Q: The target is a bacterial ParB/Sulfiredoxin domain-containing protein, with this sequence: MSDPLKPLHSDTSLVKSKLEYFSSLSDGALKASLQPGQKDSLKARPDGTLLDGHHRIAILRSRGVDVDALPREIIAKN

The starting nanobody, numbered sequentially along its chain, is: EVQLVESGGGVVQPGGSLRLSCVASRIPPSLFVNAWYRQTPGNQRDWLATIFPSGVRIYADSVKGRFTVSRDNAKNTVYLQMNSLRPEDTALYYCRDAYFSYWGQGTLVTVSS

Co-folded model of the target and the binder:
Amino acid sequence: MSDPLKPLHSDTSLVKSKLEYFSSLSDGALKASLQPGQKDSLKARPDGTLLDGHHRIAILRSRGVDVDALPREIIAKN
Amino acid sequence: EVQLVESGGGVVQPGGSLRLSCVASRIPPSLFVNAWYRQTPGNQRDWLATIFPSGVRIYADSVKGRFTVSRDNAKNTVYLQMNSLRPEDTALYYCRDAYFSYWGQGTLVTVSS
């Protein structure tokens, strides 16, 4: 798998309403929504820089989930 | 190095209240995503609550309505207010910085008559 996910945003850049919405979901629901092939799958560069999934990853990480082990779509440059 | 120091644990009767504190050092408040956990012997640490620097709070279902997390950024301190305590709340309580993944040493809460 790729490098550990790099936090791109401080919490102050995360949208409060999205944090509230996603925090109402179980870990399983959050993980399922991040699976490759989903519309809003977890997307990162090869070096681990997050491109999509910031809110869900922030929540899962705070709940003790090993987010670096989650499947991701690798997005090369462009 | 980030340091987290928990305090406020003790012995309390069922139905009682306690307030735990977690003082963080060497981490700016804007980066400090605090999470509270607890652990009983032989079990994994259970997530209880998170407070983000923005003030957004999230809770595990098991503690909603009884526990409240809050923060005082001027003191770089996070609090866990525990009300309506039950014997099953007896555990070692940990403060964690989710951003850098540092843990405190834990503070013991015993709920017993």

A: Every structure and effect here is computed rather than measured, with outcomes drawn from comparing the scores of predicted interfaces.

Q: What does F32R/A98P do to the nanobody? F32 in CDR1 has no consistent contact, while A98 in CDR3 rests on target S62.

A: It is predicted to boost binding and becomes the baseline. R32 finds no regular partner, but P98 touches target R61 as well as S62. Binder Y99 gains contacts with target D11 and R61, though two hydrogen bonds to the target's backbone go. Proline may stiffen CDR3 usefully, but neither mutation is tested alone.

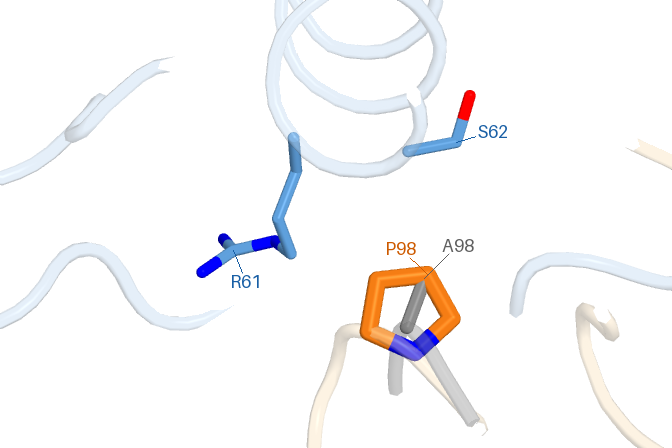
A98P beside target R61 and S62, with the old side chain gray, the new one orange and the target's residues blue. Dashes in these pictures mark polar contacts in a single prediction; the text counts only contacts that most of the models share.

Q: And V33I/S54N? V33 lies against target D11, and S54 in CDR2 only grazes target L19.

A: This variant is superior by the score, so both mutations carry forward. I33 stays on D11. N54 hydrogen-bonds to the backbone of target L14, lies against target K16 and bonds to it through its own backbone. Asparagine's longer reach probably suits this loop edge, though I33 may contribute.

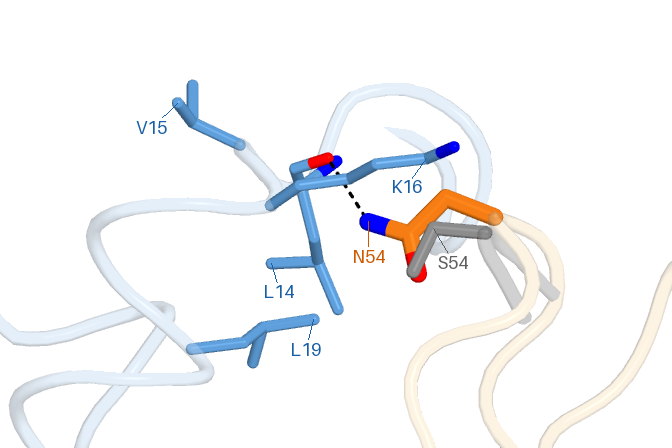
S54N with target L14, V15, K16 and L19.

Q: What about N54W, at the residue bonded to target L14 and K16?

A: Predicted binding diminishes sharply. Tryptophan leans on target T12 and L14, but both hydrogen bonds vanish and binder P53 leaves T12. Bulk seems a poor substitute for a small polar group here.

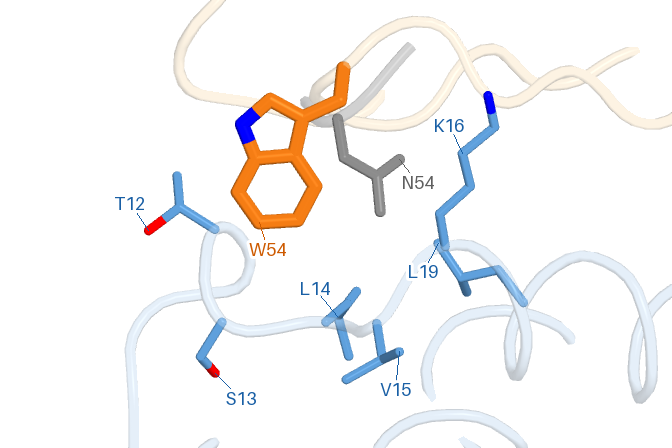
N54W with target T12, L14 and K16.

Q: How does F52H/P98F fare? F52 in CDR2 nestles among target L14, L19, A58 and I59, and P98 touches target R61 and S62.

A: It is far inferior by the score, with no reliable placement on the target. Histidine may be too polar for that hydrophobic patch, or phenylalanine too large at 98.

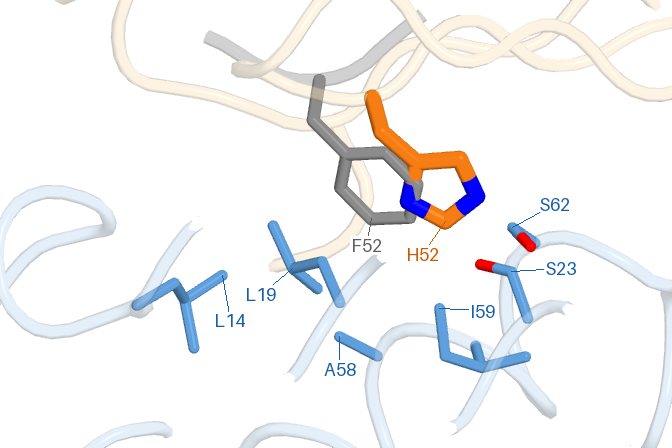
F52H with target L14, L19, A58 and I59.

Q: And L31F/F52Y? L31 in CDR1 brushes target T12, and F52 covers the hydrophobic patch.

A: The pair is predicted to diminish binding greatly. F31 still only brushes T12. Y52 keeps target L14 and L19, loses I59 and hydrogen-bonds to S62 and the A58 backbone. Those bonds may not repay burying a hydroxyl, though F31 could share the blame.

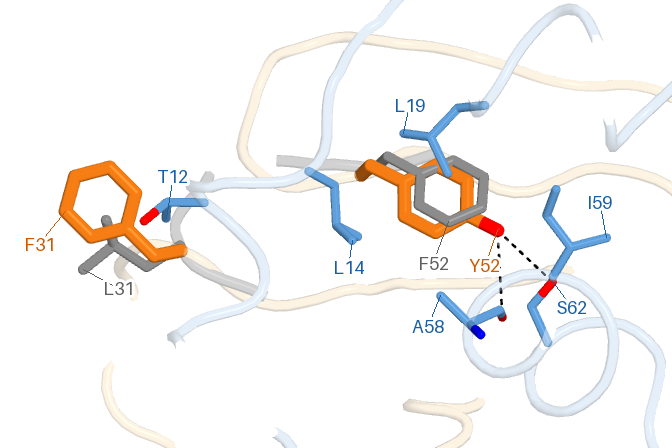
F52Y and L31F with target T12, L19, A58, I59 and S62.

Q: Consider F52N/V56I/P98L/Y99M. Besides the contacts of F52 and P98, V56 in CDR2 touches target K16, L19 and E20, and Y99 touches target P7 and R61.

A: By the score it falls far below the baseline, and its position is uncertain. Losing the ring at 52 is a plausible cause, but the mutations cannot be separated.

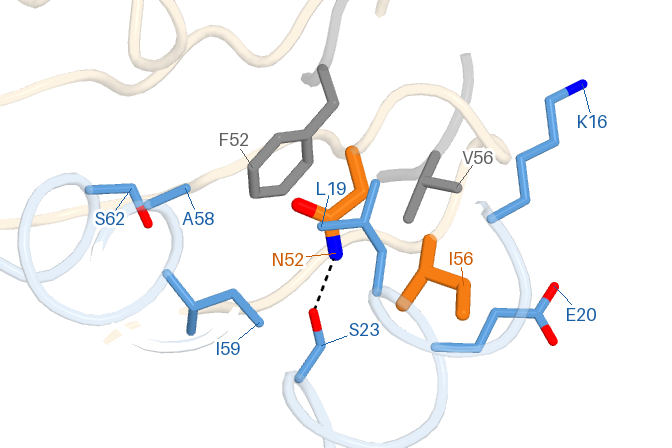
F52N and V56I with target K16, L19, E20 and I59.

Q: What of T50I/P53H/N54D/I58L, all in CDR2? T50 hydrogen-bonds to target S62, P53 rests on target D11 and T12, N54 bonds to target L14 and K16, and I58 meets target S23.

A: A large loss of binding is predicted, and no dependable complex emerges. Isoleucine cannot make threonine's hydrogen bond, and replacing proline may loosen the loop, but any of these mutations could be responsible.

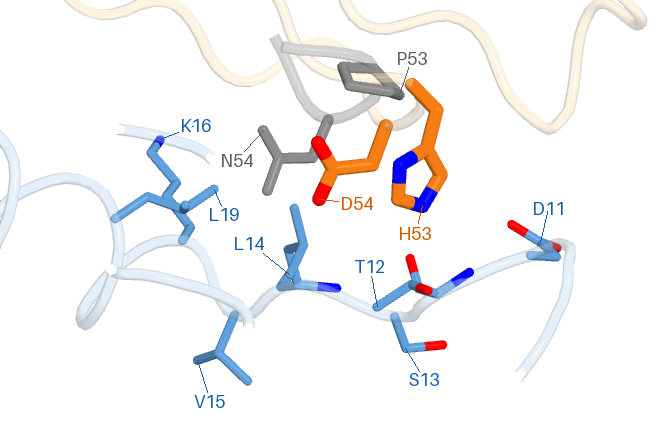
N54D and P53H with target D11, T12, L14 and K16.

Q: And T50N/I58M, changing the residues on target S62 and S23?

A: That variant is inferior by the score. N50 keeps the hydrogen bond to S62 but loses the close packing, while M58 reaches target I59 and R63 as well as S23. Threonine's snug fit may matter more than methionine's added reach.

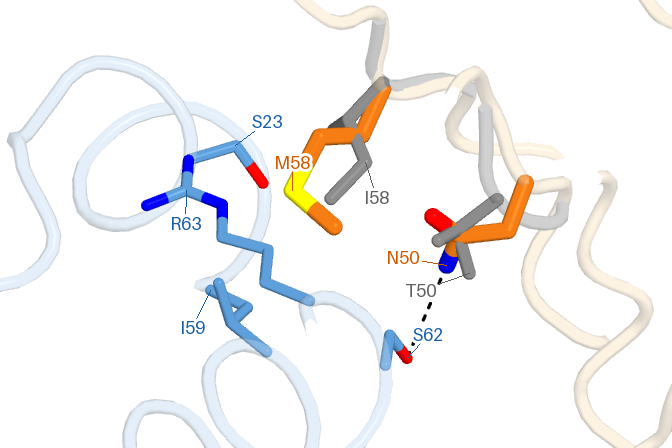
I58M and T50N with target S23, I59, S62 and R63.

Q: What happens with I58G/F100L? I58 sits on target S23, and F100 in CDR3 has no lasting contact.

A: Predicted binding is essentially unchanged, and the baseline stays. Neither new residue engages the target, and binder F52 loses target L14. Isoleucine's contact with S23 appears to be worth little.

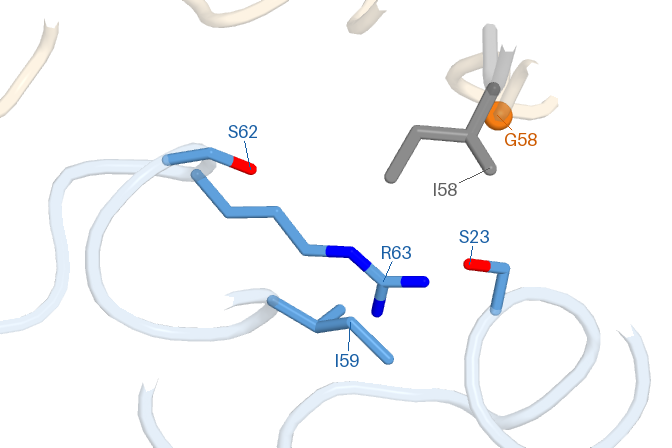
I58G with target S23, I59, S62 and R63.

Q: How about F52A/Y99F? F52 fills the patch around target L19, and Y99 lies against target P7 and R61.

A: It is predicted to diminish binding severely, leaving no trustworthy pose. Y99F removes only a hydroxyl while F52A removes a whole ring, making the latter the likelier cause.

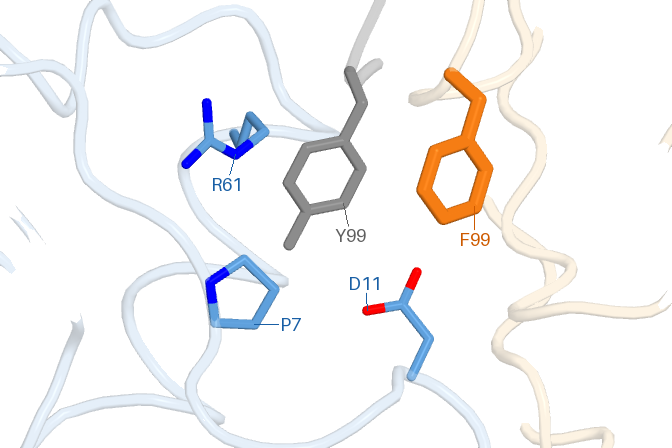
Y99F, with the variant laid onto the baseline's pose, beside target P7, D11 and R61.

Q: And F52Y/P53S/P98S/Y99N? The old residues touch the target's hydrophobic patch, D11 and T12, R61 and S62, and P7 and R61, respectively.

A: The score marks it as far inferior, and its placement is unresolved. Removing two prolines could relax both loops, and F52Y again puts a hydroxyl into the patch.

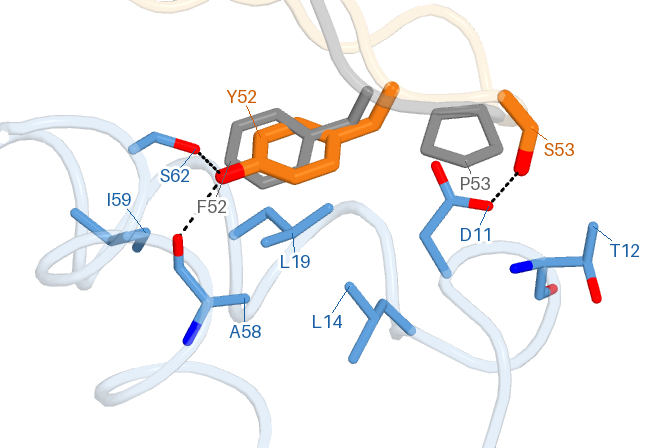
F52Y and P53S with target D11, T12, L19 and I59.

Q: What does L31A/F52N give, with L31 skimming target T12 and F52 on the patch?

A: Binding is predicted to diminish steeply, with no settled pose. Since L31 hardly touches the target, suspicion falls on the small, polar asparagine facing hydrophobic side chains.

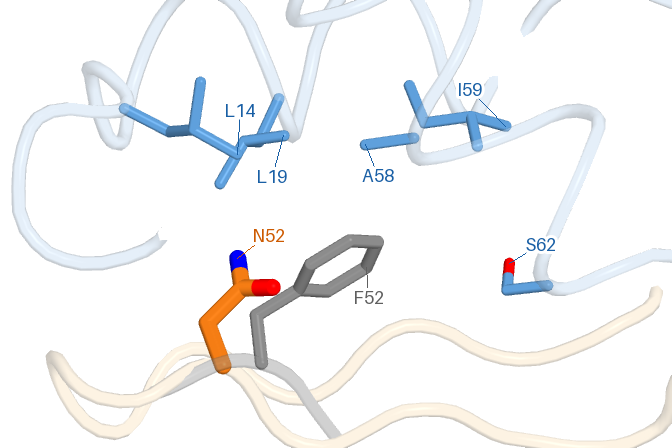
F52N with target L14, L19, A58 and I59.

Q: And F52L alone, a different hydrophobic residue against target L14, L19, A58 and I59?

A: It is far inferior by the score and cannot be placed reliably. This isolates position 52: hydrophobicity alone seems insufficient, and the patch probably needs phenylalanine's size and flat shape.

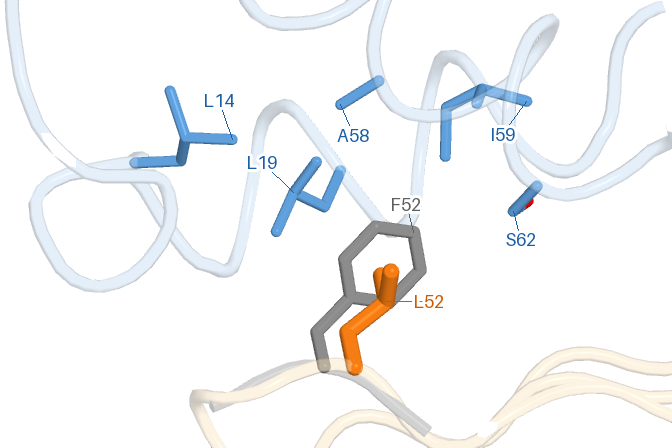
F52L with target L14, L19, A58 and I59.

Q: What about Y99T, replacing the ring that rests on target P7 and R61?

A: This mutation is predicted to boost binding and joins the baseline. T99 leaves P7 and only grazes R61, so the contacts do not explain the gain. A smaller residue may let CDR3 settle more comfortably.

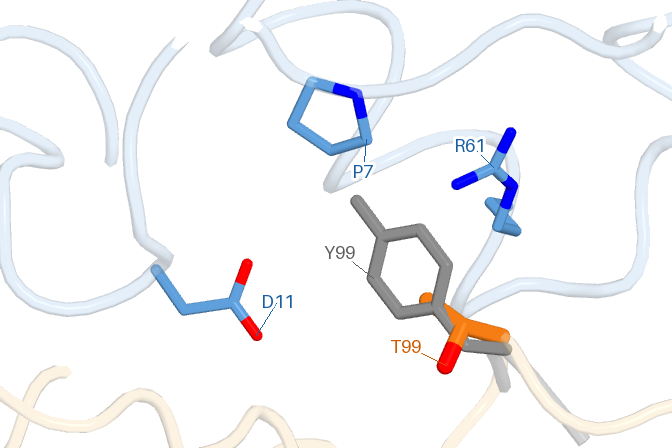
Y99T with target P7, D11 and R61.

Q: And I58N/P98T/F100R/S101G? I58 touches target S23 and P98 touches target R61 and S62, while F100 and S101 in CDR3 have no regular partners.

A: The variant is superior by the score and becomes the baseline. N58 hydrogen-bonds to target R63 and the S23 backbone, T98 rests on S62, and G101 stays free. R100 forms a salt bridge with target D11, while binder R32 and I33 lose bonds they have with it. Framework Y37 and W47 gain hydrogen bonds to the backbone of target G64 and S62, respectively. Better polar pairing probably helps, but no single mutation can be credited.

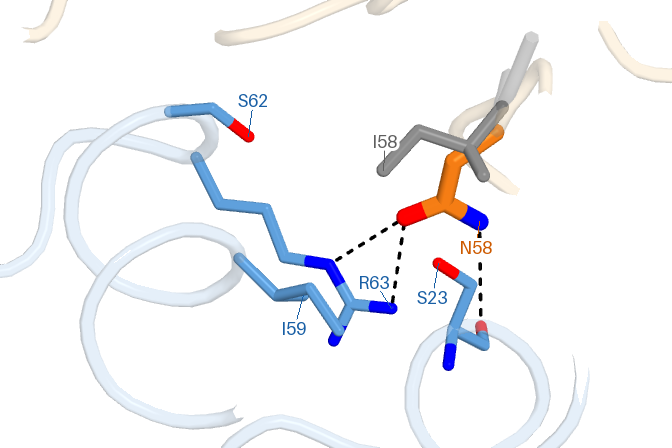
I58N with target S23, I59, S62 and R63.

Q: How does F52W/R100T compare? F52 now touches target L19 and I59, and R100 pairs with target D11.

A: Predicted binding diminishes greatly. W52 spreads onto target L14, A58 and S62 as well, but T100 loses the salt bridge and the recent framework bonds disappear. The larger ring may wedge the surfaces apart, or the lost charge may be the cost.

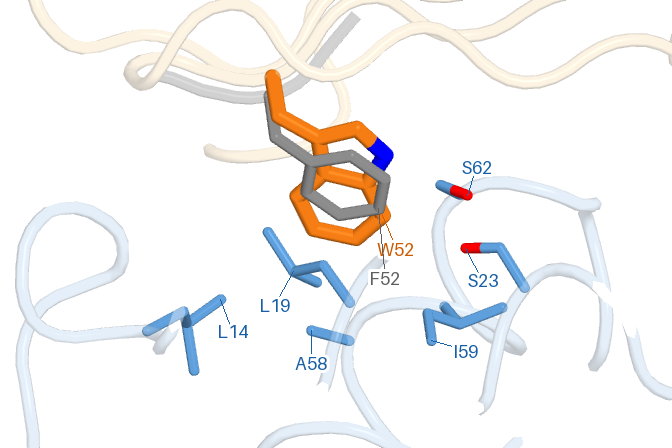
F52W with target L14, L19, A58, I59 and S62.

Q: And F52L/T98L, where F52 sits on target L19 and I59, and T98 on target S62?

A: It comes out far inferior by the score, without a credible pose. That matches F52L alone in the earlier baseline, so it says little about L98.

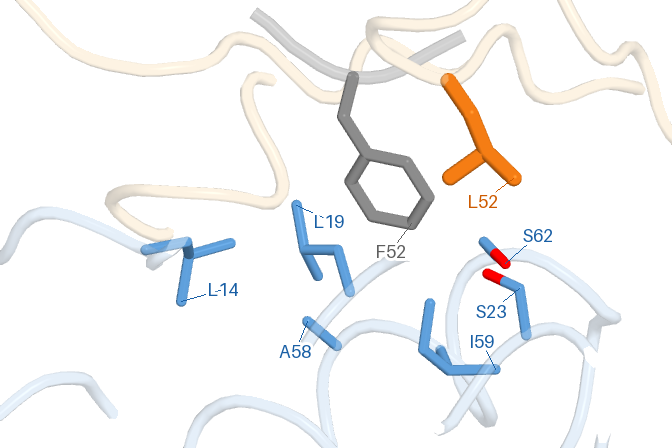
F52L with target L14, L19, A58 and I59.

Q: What does L31N/T98L do? L31 now rests on target T12, and T98 on target S62.

A: The prediction is for greatly diminished binding. N31 keeps T12 and L98 adds target R61, but binder Y37 loses target G64 and binder P53 loses T12. Leucine may crowd the helix and shift the nanobody, though N31 could also matter.

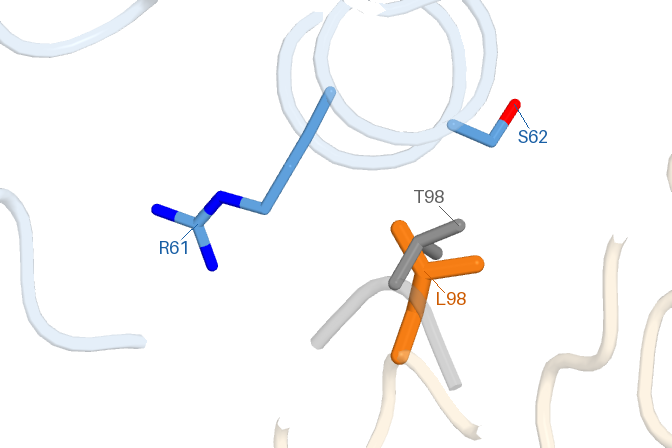
T98L with target R61 and S62.

Q: Which design is best overall?

A: The one carrying F32R/V33I/S54N/I58N/A98T/Y99T/F100R/S101G. It is far superior to the start by the score, and its interface is confidently predicted. Its sequence is: EVQLVESGGGVVQPGGSLRLSCVASRIPPSLRINAWYRQTPGNQRDWLATIFPNGVRNYADSVKGRFTVSRDNAKNTVYLQMNSLRPEDTALYYCRDTTRGYWGQGTLVTVSS

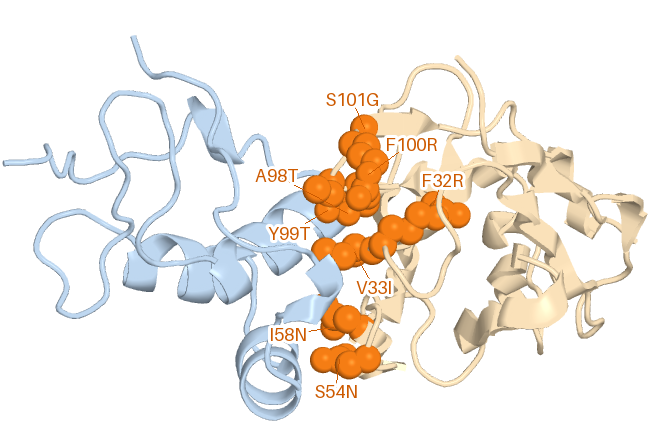
The final complex, with the target pale blue, the binder pale orange and side chains that differ from the start as orange spheres.

Q: What does this target want from a binder?

A: The predictions favor phenylalanine at binder position 52, against target L19 and I59, with P53 and V56 packing nearby. Around it they favor compact polar residues: T50 bonding to target S62, N54 to the target L14 backbone, and N58 to target S23 and R63. Framework Y37 and W47 hold the target's S62 to G64 stretch. In CDR3 they favor modest side chains at 98 and 99 and a positive charge at 100, with T99 and R100 both engaging target D11 in the final model. Several of these preferences rest on combined mutations.

They disfavor replacing F52, since every variant that does so is far inferior by the score, and also tryptophan at 54 and probably bulky residues at 98. Touching more of the target is no guarantee of better predicted binding.